# Reading an antibody interface with a sulfur carrier protein

The target is the molybdopterin synthase sulfur carrier subunit of Leeuwenhoekiella aequorea: MTITLKYFGQLAEVFETSEETRDLENINVTDLIKEISSGYDLDHIPYQIAVNQRIIDCNEQVNLNDGDTLALLPPFAGG

The starting binder is an antibody Fv: VH: EVQLQQSGPELVKPGASVKISCKTSGYTFTDHSLYWVKQSLGKSLEWIGGNLLGIDILTYKQFFKGKATLTVDKSSSTAYMELRSLTSEDSAVYYCARNLGKDKNAMDFWGQGTSVTVSS VL: DIVMTQSQKFMSTSVGDRVSVTCKSSQNVMNNVAWYQQKPGQSPKALIYSASNRLSGVPDHFTGSGSGTDFTLTISNVQSADLAEYFCQQTLLHPWTFGGGTKLEIK

Predicted structure:
């Protein structure tokens, strides 16, 4: 399945892009975050996660589907 | 002059729905996130959620995801909150408020509030 | 959810006094705290953003301080117009959360 990743604010600077796509097998949000954050130090950067333009709870187990968008949002995103 | 004008008070029966409007003026609607806040008698302010209008993302406090539906009409610079399946616990004053923006977070302008009273 | 605690629900003071309203967060929120004033029958009014910055038009006898988990709104030279309820709010992560409020009474 193909997932679009969007990075806002300082997260776009860390990942050196504002958007990328990944071809993945069945995965939930928690495992995808672990995978994409490998090799980056995100522990000191607060962020929230949105799936398909809705922010999800940090305790939510969300499985991703083909064509889904996952966004990483710093505290000031959206104005 | 920034203004957020809310629709008038609602007196409704249990089980009904209401739709509160928040018409904004005096600024560019999509430059500022817009949030909704509940204030029940004897309770503090409770953040419901909102629309991050600059990036078109919705955010809800988990408790309200089955209760409130947040929408906007960008052509009229108006935000809406629909509350469904009303009970007496939904009786409150509901505010819309905009975010300060420009890398700063505070609700700098508030609507006048909409009183919702649920009674049998 | 991040819990914001205002341990004093009521405070009494006199005109001319200095009073401090405290707020504690359940986790580090850095400087992501706002303060609001709500007078009886009115909508809340924002006073402070980012822990210590006054919004435009807010009198300079309101001072915000703190970082991390401990935050204070100081009202110097209290005036009768300062009779209100004061709320802190964390703005680090959604859901944004408010403290329980502190009602300031003038003796």
């Amino acid at each position: 399945m193909t997932i679009t990743l969007k990075y806002f604010g300082q997260l776009a600077e860390v990942f050196e892009t504002s958007e990328e796509t990944r071809d993945l097998e069945n995965i939930n949000v928690t495992d995808l975050i672990k995978e994409i954050s490998s090799g980056y130090d995100l522990d000191h950067i607060p962020y929230q996660i949105a799936v398909n333009q809705r922010i999800i709870d940090c305790n939510e187990q969300v499985n991703l589907n083909d064509g889904d968008t996952l966004a990483l949002l710093p505290p000031f995103a959206g104005g | 002059e920034v203004q957020l004008q809310q629709s008038g008070p609602e007196l409704v029966k249990p089980g009904a729905s209401v739709k509160i409007s928040c018409k904004t003026s005096g600024y560019t609607f999509t430059d500022h996130s817009l949030y909704w806040v509940k204030q029940s008698l004897g309770k503090s302010l409770e953040w419901i959620g909102g629309n991050l209008l600059g990036i078109d993302i919705l955010t809800y406090k988990q408790f309200f995801k089955g209760k409130a539906t947040l929408t906007v009409d960008k052509s009229s610079s108006t935000a809406y909150m629909e509350l469904r399946s009303l009970t007496s616990e939904d009786s409150a004053v509901y505010y819309c408020a905009r975010n300060l923006g420009k890398d700063k977070n505070a609700m700098d302008f508030w609507g006048q509030g909409t009183s919702v009273t649920v009674s049998s | 959810d991040i819990v914001m605690t205002q341990s004093q629900k009521f405070m009494s003071t006199s005109v001319g006094d200095r009073v401090s309203v405290t707020c504690k967060s359940s986790q580090n929120v850095m400087n992501n705290v706002a303060w609001y004033q709500q007078k009886p029958g009115q909508s809340p009014k924002a006073l402070i953003y980012s822990a210590s910055n006054r919004l435009s038009g807010v009198p300079d006898h309101f001072t915000g301080s703190g970082s991390g988990t401990d935050f204070t709104l100081t009202i110097s030279n209290v005036q009768s117009a300062d009779l209100a309820e004061y709320f802190c709010q964390q703005t680090l992560l959604h859901p944004w959360t408010f403290g329980g409020g502190t009602k300031l009474e003038i003796k």

The site includes the target's strand residues F8, Q48, A50 and L73, the loop residues P46, Y47 and Q53 to I55, and the C-terminal tail from P75 to G79. Binder residues are marked VH or VL and numbered sequentially along each chain, while unmarked residues belong to the target.

All structures and binding outcomes here are computed, and none has been checked by experiment. Each design is compared with the reference, the best design up to that point, beginning with the starting Fv.

## CDR-L3 and the heavy-chain loops

Design 1. What does VL H94->F do in CDR-L3?

Result: It is predicted to strengthen binding and becomes the reference. Like histidine, phenylalanine lies against Q48 and I55 and hydrogen-bonds to Q48 through its backbone. The less polar ring probably suits I55 better. Elsewhere, VH L52 meets G78, while backbone hydrogen bonds from VH S33 and VH G54 to the tail disappear, as does the salt bridge between VH K65 and E60.

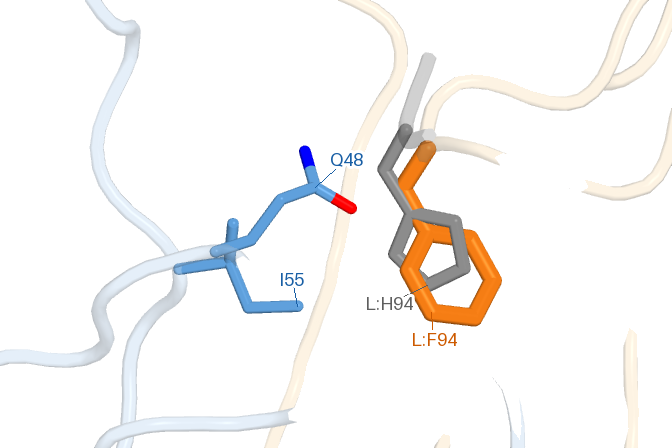
VL H94->F beside Q48 and I55, with the old side chain gray, the new one orange and target residues blue. The close-ups each come from a single predicted structure, whose polar contacts are dashed; the text follows the consensus of the predictions, so the two can differ.

Design 2. How does VH S33->R in CDR-H1 affect binding?

Result: The mutation is predicted to weaken binding greatly. Serine hydrogen-bonds to the backbone of G78 and G79. Arginine reaches the backbone of P75, A77 and G79 and touches F76, but VH N99 loses its bond to G79 and VH L52 leaves G78. The long side chain may disturb a closely fitted tail.

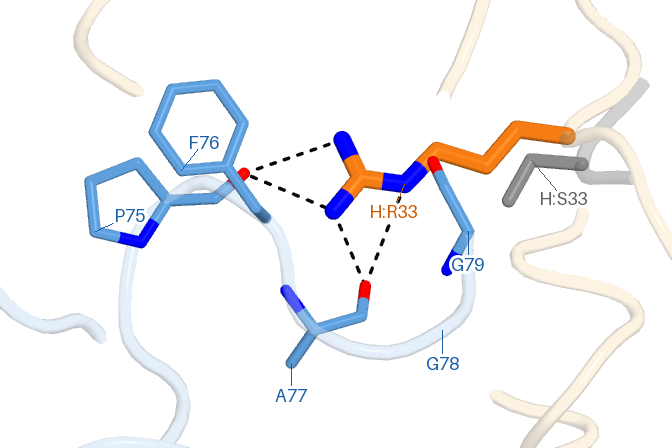
VH S33->R with the target's P75 to G79.

Design 3. What follows from VH I55->W in CDR-H2?

Result: Predicted binding is much weaker. Tryptophan keeps isoleucine's contacts with F8, A77 and G78 and adds L73 and P74, yet VH S33 loses a hydrogen bond to G79. The bulky ring may nudge the tail out of place.

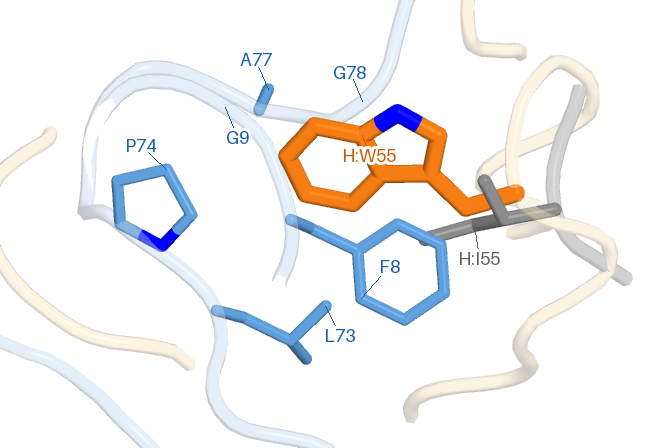
VH I55->W with F8, L73, P74, A77 and G78.

Design 4. Nearby in CDR-H2, what is the effect of VH I57->P?

Result: A large weakening of binding is predicted. Isoleucine nestles among A50, Q53, I55 and L73, a mostly nonpolar patch. The proline variant cannot be placed reliably on the target, so its contacts are unknown. Proline plausibly fills the patch less well and distorts the backbone next to VH L58, which hydrogen-bonds to the target.

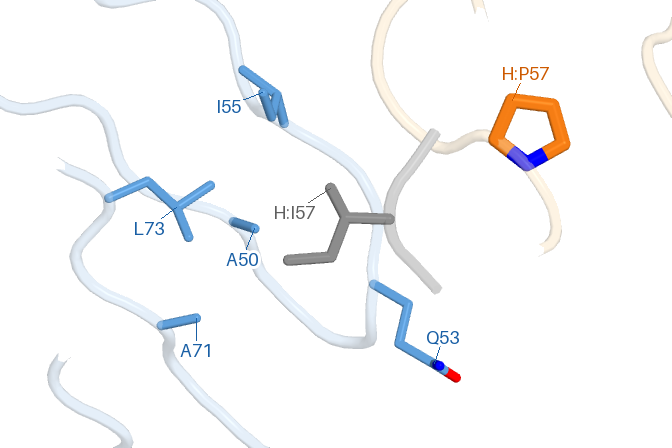
VH I57->P laid onto the earlier design's pose, with A50, Q53, I55, A71 and L73.

Design 5. How does VH T59->Y in CDR-H2 fare?

Result: This is predicted to weaken binding sharply. Both residues rest on the target's I55, and the VH K65 salt bridge with E60 returns. These contacts do not explain the loss, though there may be too little room for a ring.

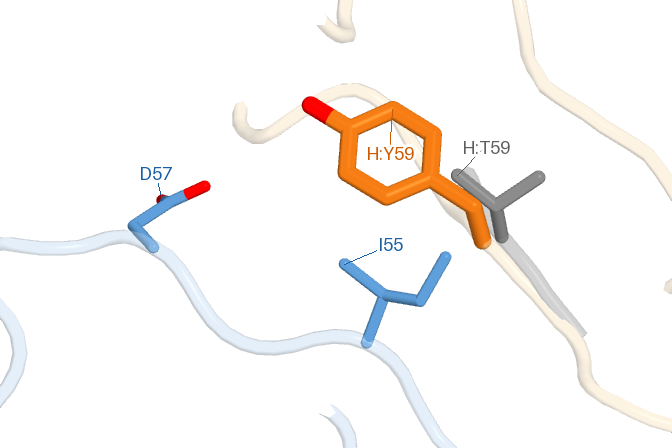
VH T59->Y near the target's I55 and D57.

Design 6. What happens with VH N105->Q in CDR-H3?

Result: Predicted binding is about the same, and the reference stays. The longer amide still touches F76 but gives up asparagine's hydrogen bond to the P75 backbone, suggesting that this bond is dispensable. The salt bridge with E60 reappears, while VH I55 leaves A77 and VL L92 leaves P46.

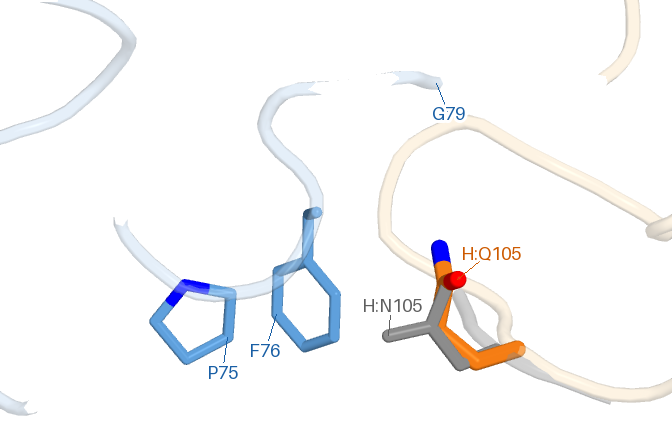
VH N105->Q with P75, F76 and G79.

Design 7. What does VL F94->L do in CDR-L3?

Result: It is predicted to weaken binding. Leucine keeps the backbone hydrogen bond to Q48 and still touches Q48 and I55, and VH S33 and VH G54 regain their backbone bonds to the tail. Being nonpolar is apparently not enough, and a broad ring may cover this surface better.

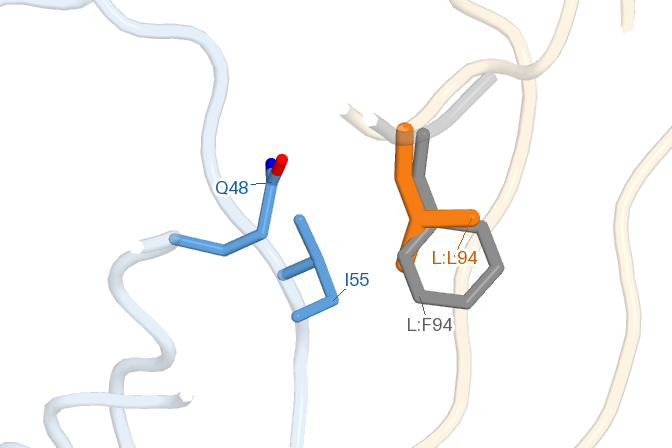
VL F94->L beside Q48 and I55.

Design 8. In CDR-H1, what comes of VH S33->T?

Result: Binding is predicted to weaken greatly. Threonine keeps a hydroxyl, yet only grazes G78 and G79, where serine forms hydrogen bonds. VH L52, VH I55 and VH N105 also lose contacts with the tail. Together with the arginine result, this suggests a space too tight for even an extra methyl group.

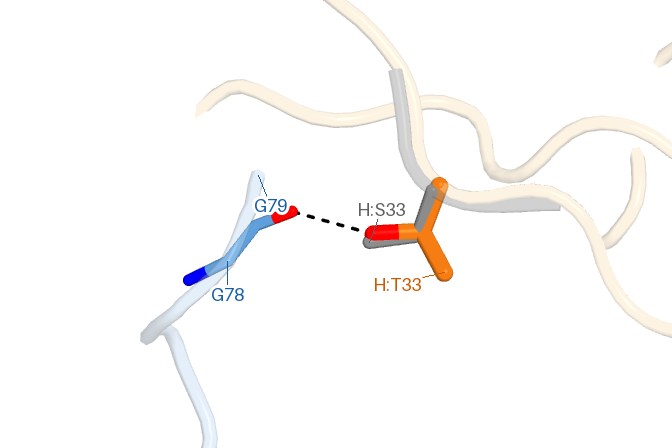
VH S33->T with G78 and G79.

## The light chain around P46 and F76

Design 9. What is the effect of VL L93->Y in CDR-L3?

Result: The mutation is predicted to strengthen binding and joins VL F94 in the reference. Leucine touches only Q48, whereas tyrosine extends to P46 as well. Aromatic rings often stack well on proline, which may account for the gain. VL L92 also reaches P75, and VH S33 recovers its backbone bond with G79.

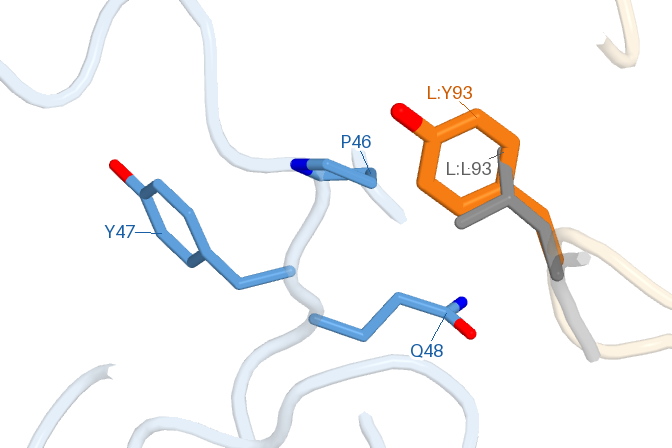
VL L93->Y with P46, Y47 and Q48.

Design 10. How does VL N32->L in CDR-L1 fare?

Result: Stronger binding is predicted, so the reference now includes VL L32. Asparagine hardly reaches F76, while leucine sits against both P75 and F76. A hydrocarbon side chain likely suits these nonpolar rings better than an amide does.

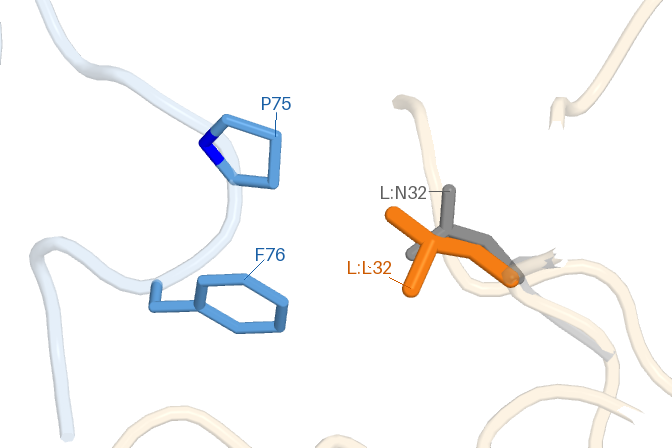
VL N32->L beside P75 and F76.

Design 11. What follows from VL Y93->F in CDR-L3?

Result: Predicted binding is essentially unchanged, and tyrosine stays. Phenylalanine keeps the contacts with P46 and Q48 and also touches Y47. The ring seems to be what matters, with little contribution from the hydroxyl.

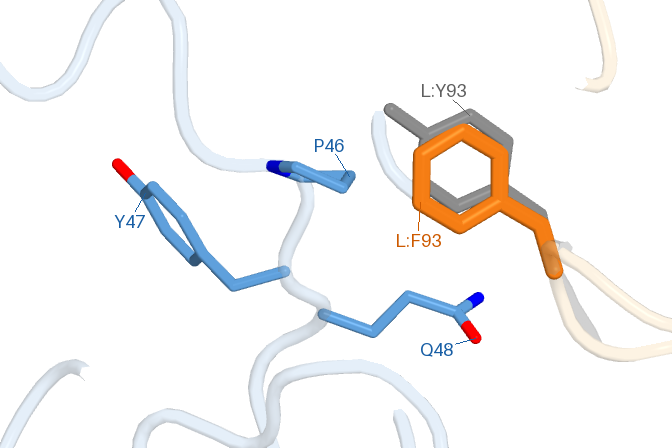
VL Y93->F with P46, Y47 and Q48.

## CDR-H2 and CDR-H3

Design 12. What does VH L58->F do in CDR-H2?

Result: It is predicted to weaken binding. The backbone hydrogen bonds with Q53 and I55 survive, but phenylalanine loses leucine's contact with R54. VH K65 also comes close to R54, pairing positive charges. Either change could contribute.

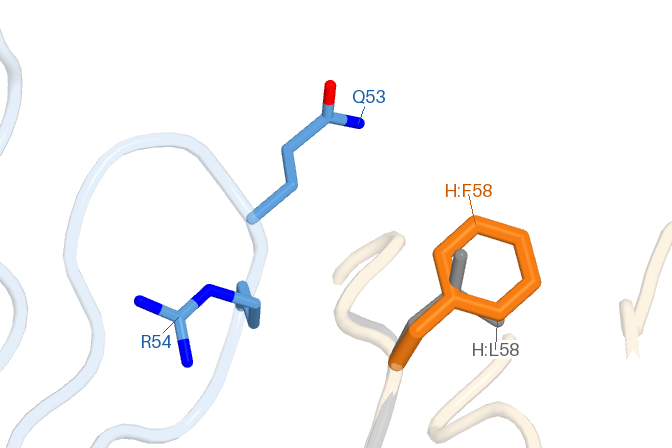
VH L58->F with Q53 and R54.

Design 13. In CDR-H3, what comes of VH K104->T?

Result: No clear change in binding is predicted, and lysine stays. Both side chains merely brush F76, so length and charge probably matter little here.

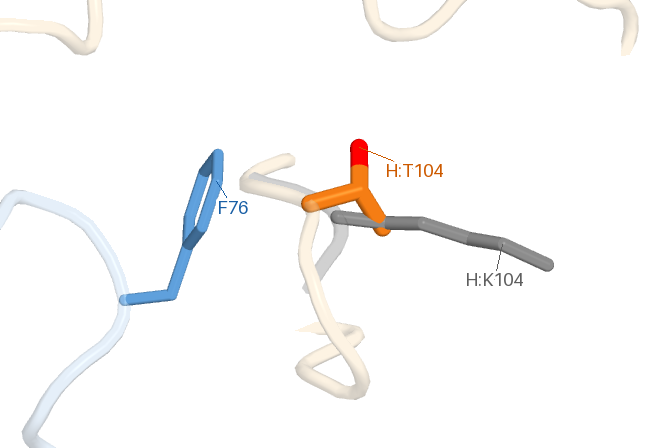
VH K104->T near F76.

Design 14. How does VH N99->K in CDR-H3 affect binding?

Result: Predicted binding weakens. Lysine keeps the hydrogen bond to the G79 backbone and also presses against that residue. However, VH S33 loses its backbone bond with G79, and VH D103 leaves F76. A positive charge might seem suited to the target's C-terminus, but the longer side chain may crowd it.

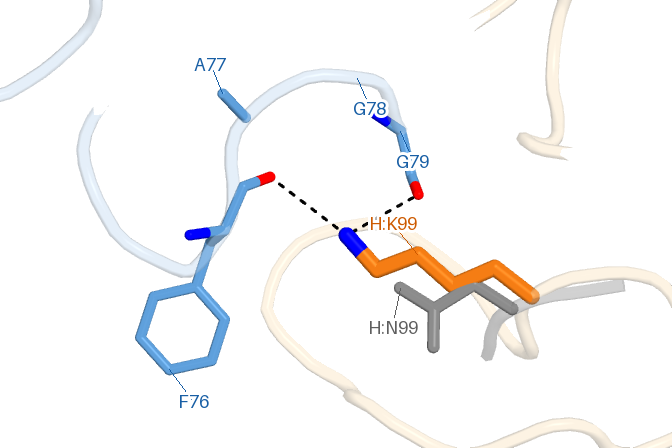
VH N99->K with F76, A77, G78 and G79.

Design 15. What happens with VH T59->F in CDR-H2?

Result: Much weaker binding is predicted. Phenylalanine touches the target's I55 just as threonine does, so the contacts again offer no explanation. Since tyrosine fares similarly, ring bulk or the loss of threonine itself is a likelier cause than tyrosine's hydroxyl.

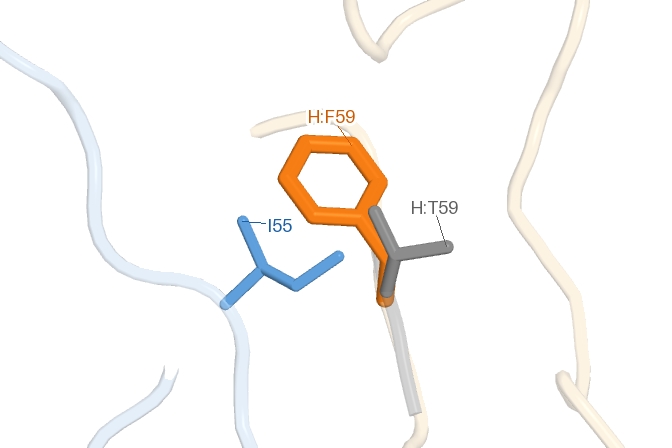
VH T59->F beside the target's I55.

## CDR-L3 beside Q48 and I55

Design 16. What does VL F94->L do with VL L32 and VL Y93 present?

Result: It is again predicted to weaken binding. Leucine retains the backbone bond to Q48 but now rests only on I55. VH L58 loses its backbone bond with the target's I55, while VH G54 gains one with G78. The preference for phenylalanine holds in both backgrounds.

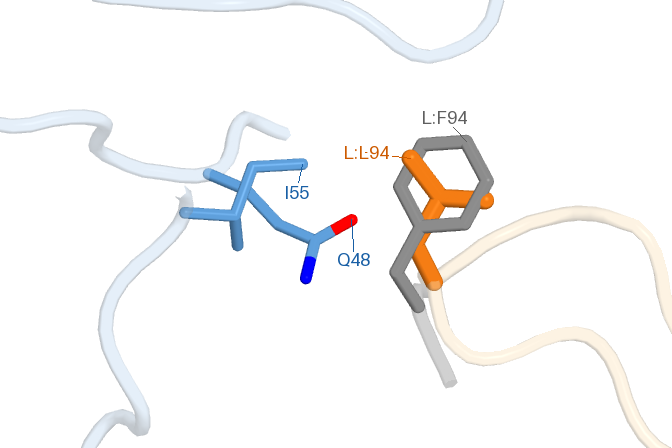
VL F94->L with Q48 and I55.

Design 17. At the same position, how does VL F94->Y fare?

Result: Binding is predicted to stay about level, and phenylalanine remains. Tyrosine keeps the backbone bond to Q48 and the contact with I55, though it no longer lies against Q48. Contacts along the tail shift slightly. A six-membered aromatic ring appears to serve with or without a hydroxyl.

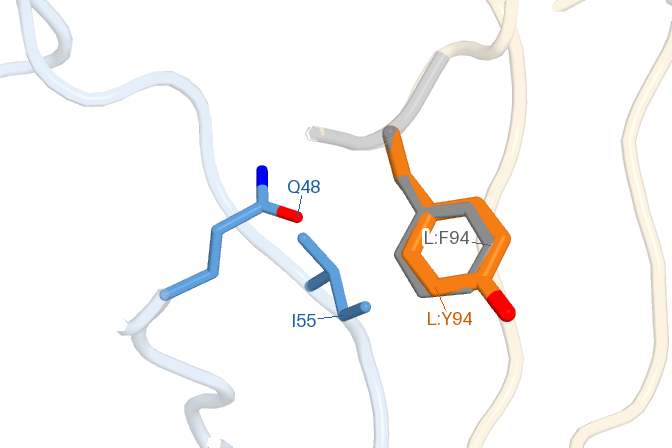
VL F94->Y with Q48 and I55.

## What the target wants from a binder

The best overall is design 10, carrying VL N32->L + VL L93->Y + VL H94->F. It has a confidently modelled interface and is predicted to bind far more strongly than the starting Fv.

Its sequence is: VH: EVQLQQSGPELVKPGASVKISCKTSGYTFTDHSLYWVKQSLGKSLEWIGGNLLGIDILTYKQFFKGKATLTVDKSSSTAYMELRSLTSEDSAVYYCARNLGKDKNAMDFWGQGTSVTVSS VL: DIVMTQSQKFMSTSVGDRVSVTCKSSQNVMNLVAWYQQKPGQSPKALIYSASNRLSGVPDHFTGSGSGTDFTLTISNVQSADLAEYFCQQTLYFPWTFGGGTKLEIK

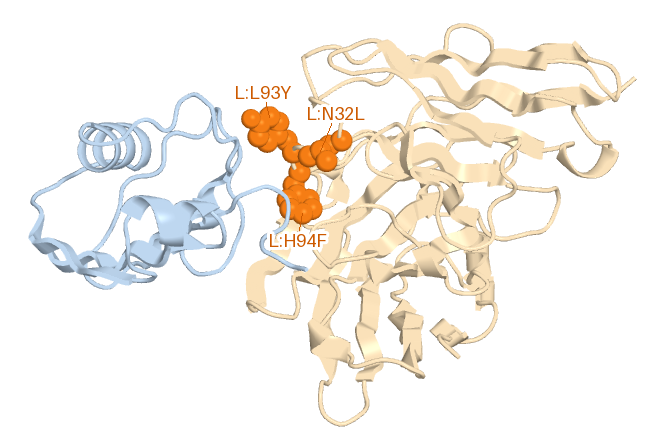
The whole final complex, with the target pale blue, the binder pale orange and side chains that differ from the start as orange spheres.

The predictions favor nonpolar coverage from the light chain: leucine at VL 32 against P75 and F76, and tyrosine or phenylalanine at both VL 93, over P46 and Q48, and VL 94, beside the target's I55. Histidine and leucine do less well at VL 94.

On the heavy chain, they favor the starting residues. The tail's terminal glycines are best met by small hydrogen-bonding side chains, VH S33 and VH N99. In CDR-H2, aliphatic VH I55 and VH I57 cover the patch around F8, A50 and L73, VH L58 pairs its backbone with Q53 and I55 while touching R54, and compact VH T59 rests on the target's I55. VH 104 and VH 105 tolerate the substitutions tried.

The changes to avoid are larger side chains at VH 33 or VH 99, aromatic rings at VH 55, VH 58 or VH 59, and proline at VH 57. Extra contacts alone are a poor guide, since several mutations add them and still weaken predicted binding.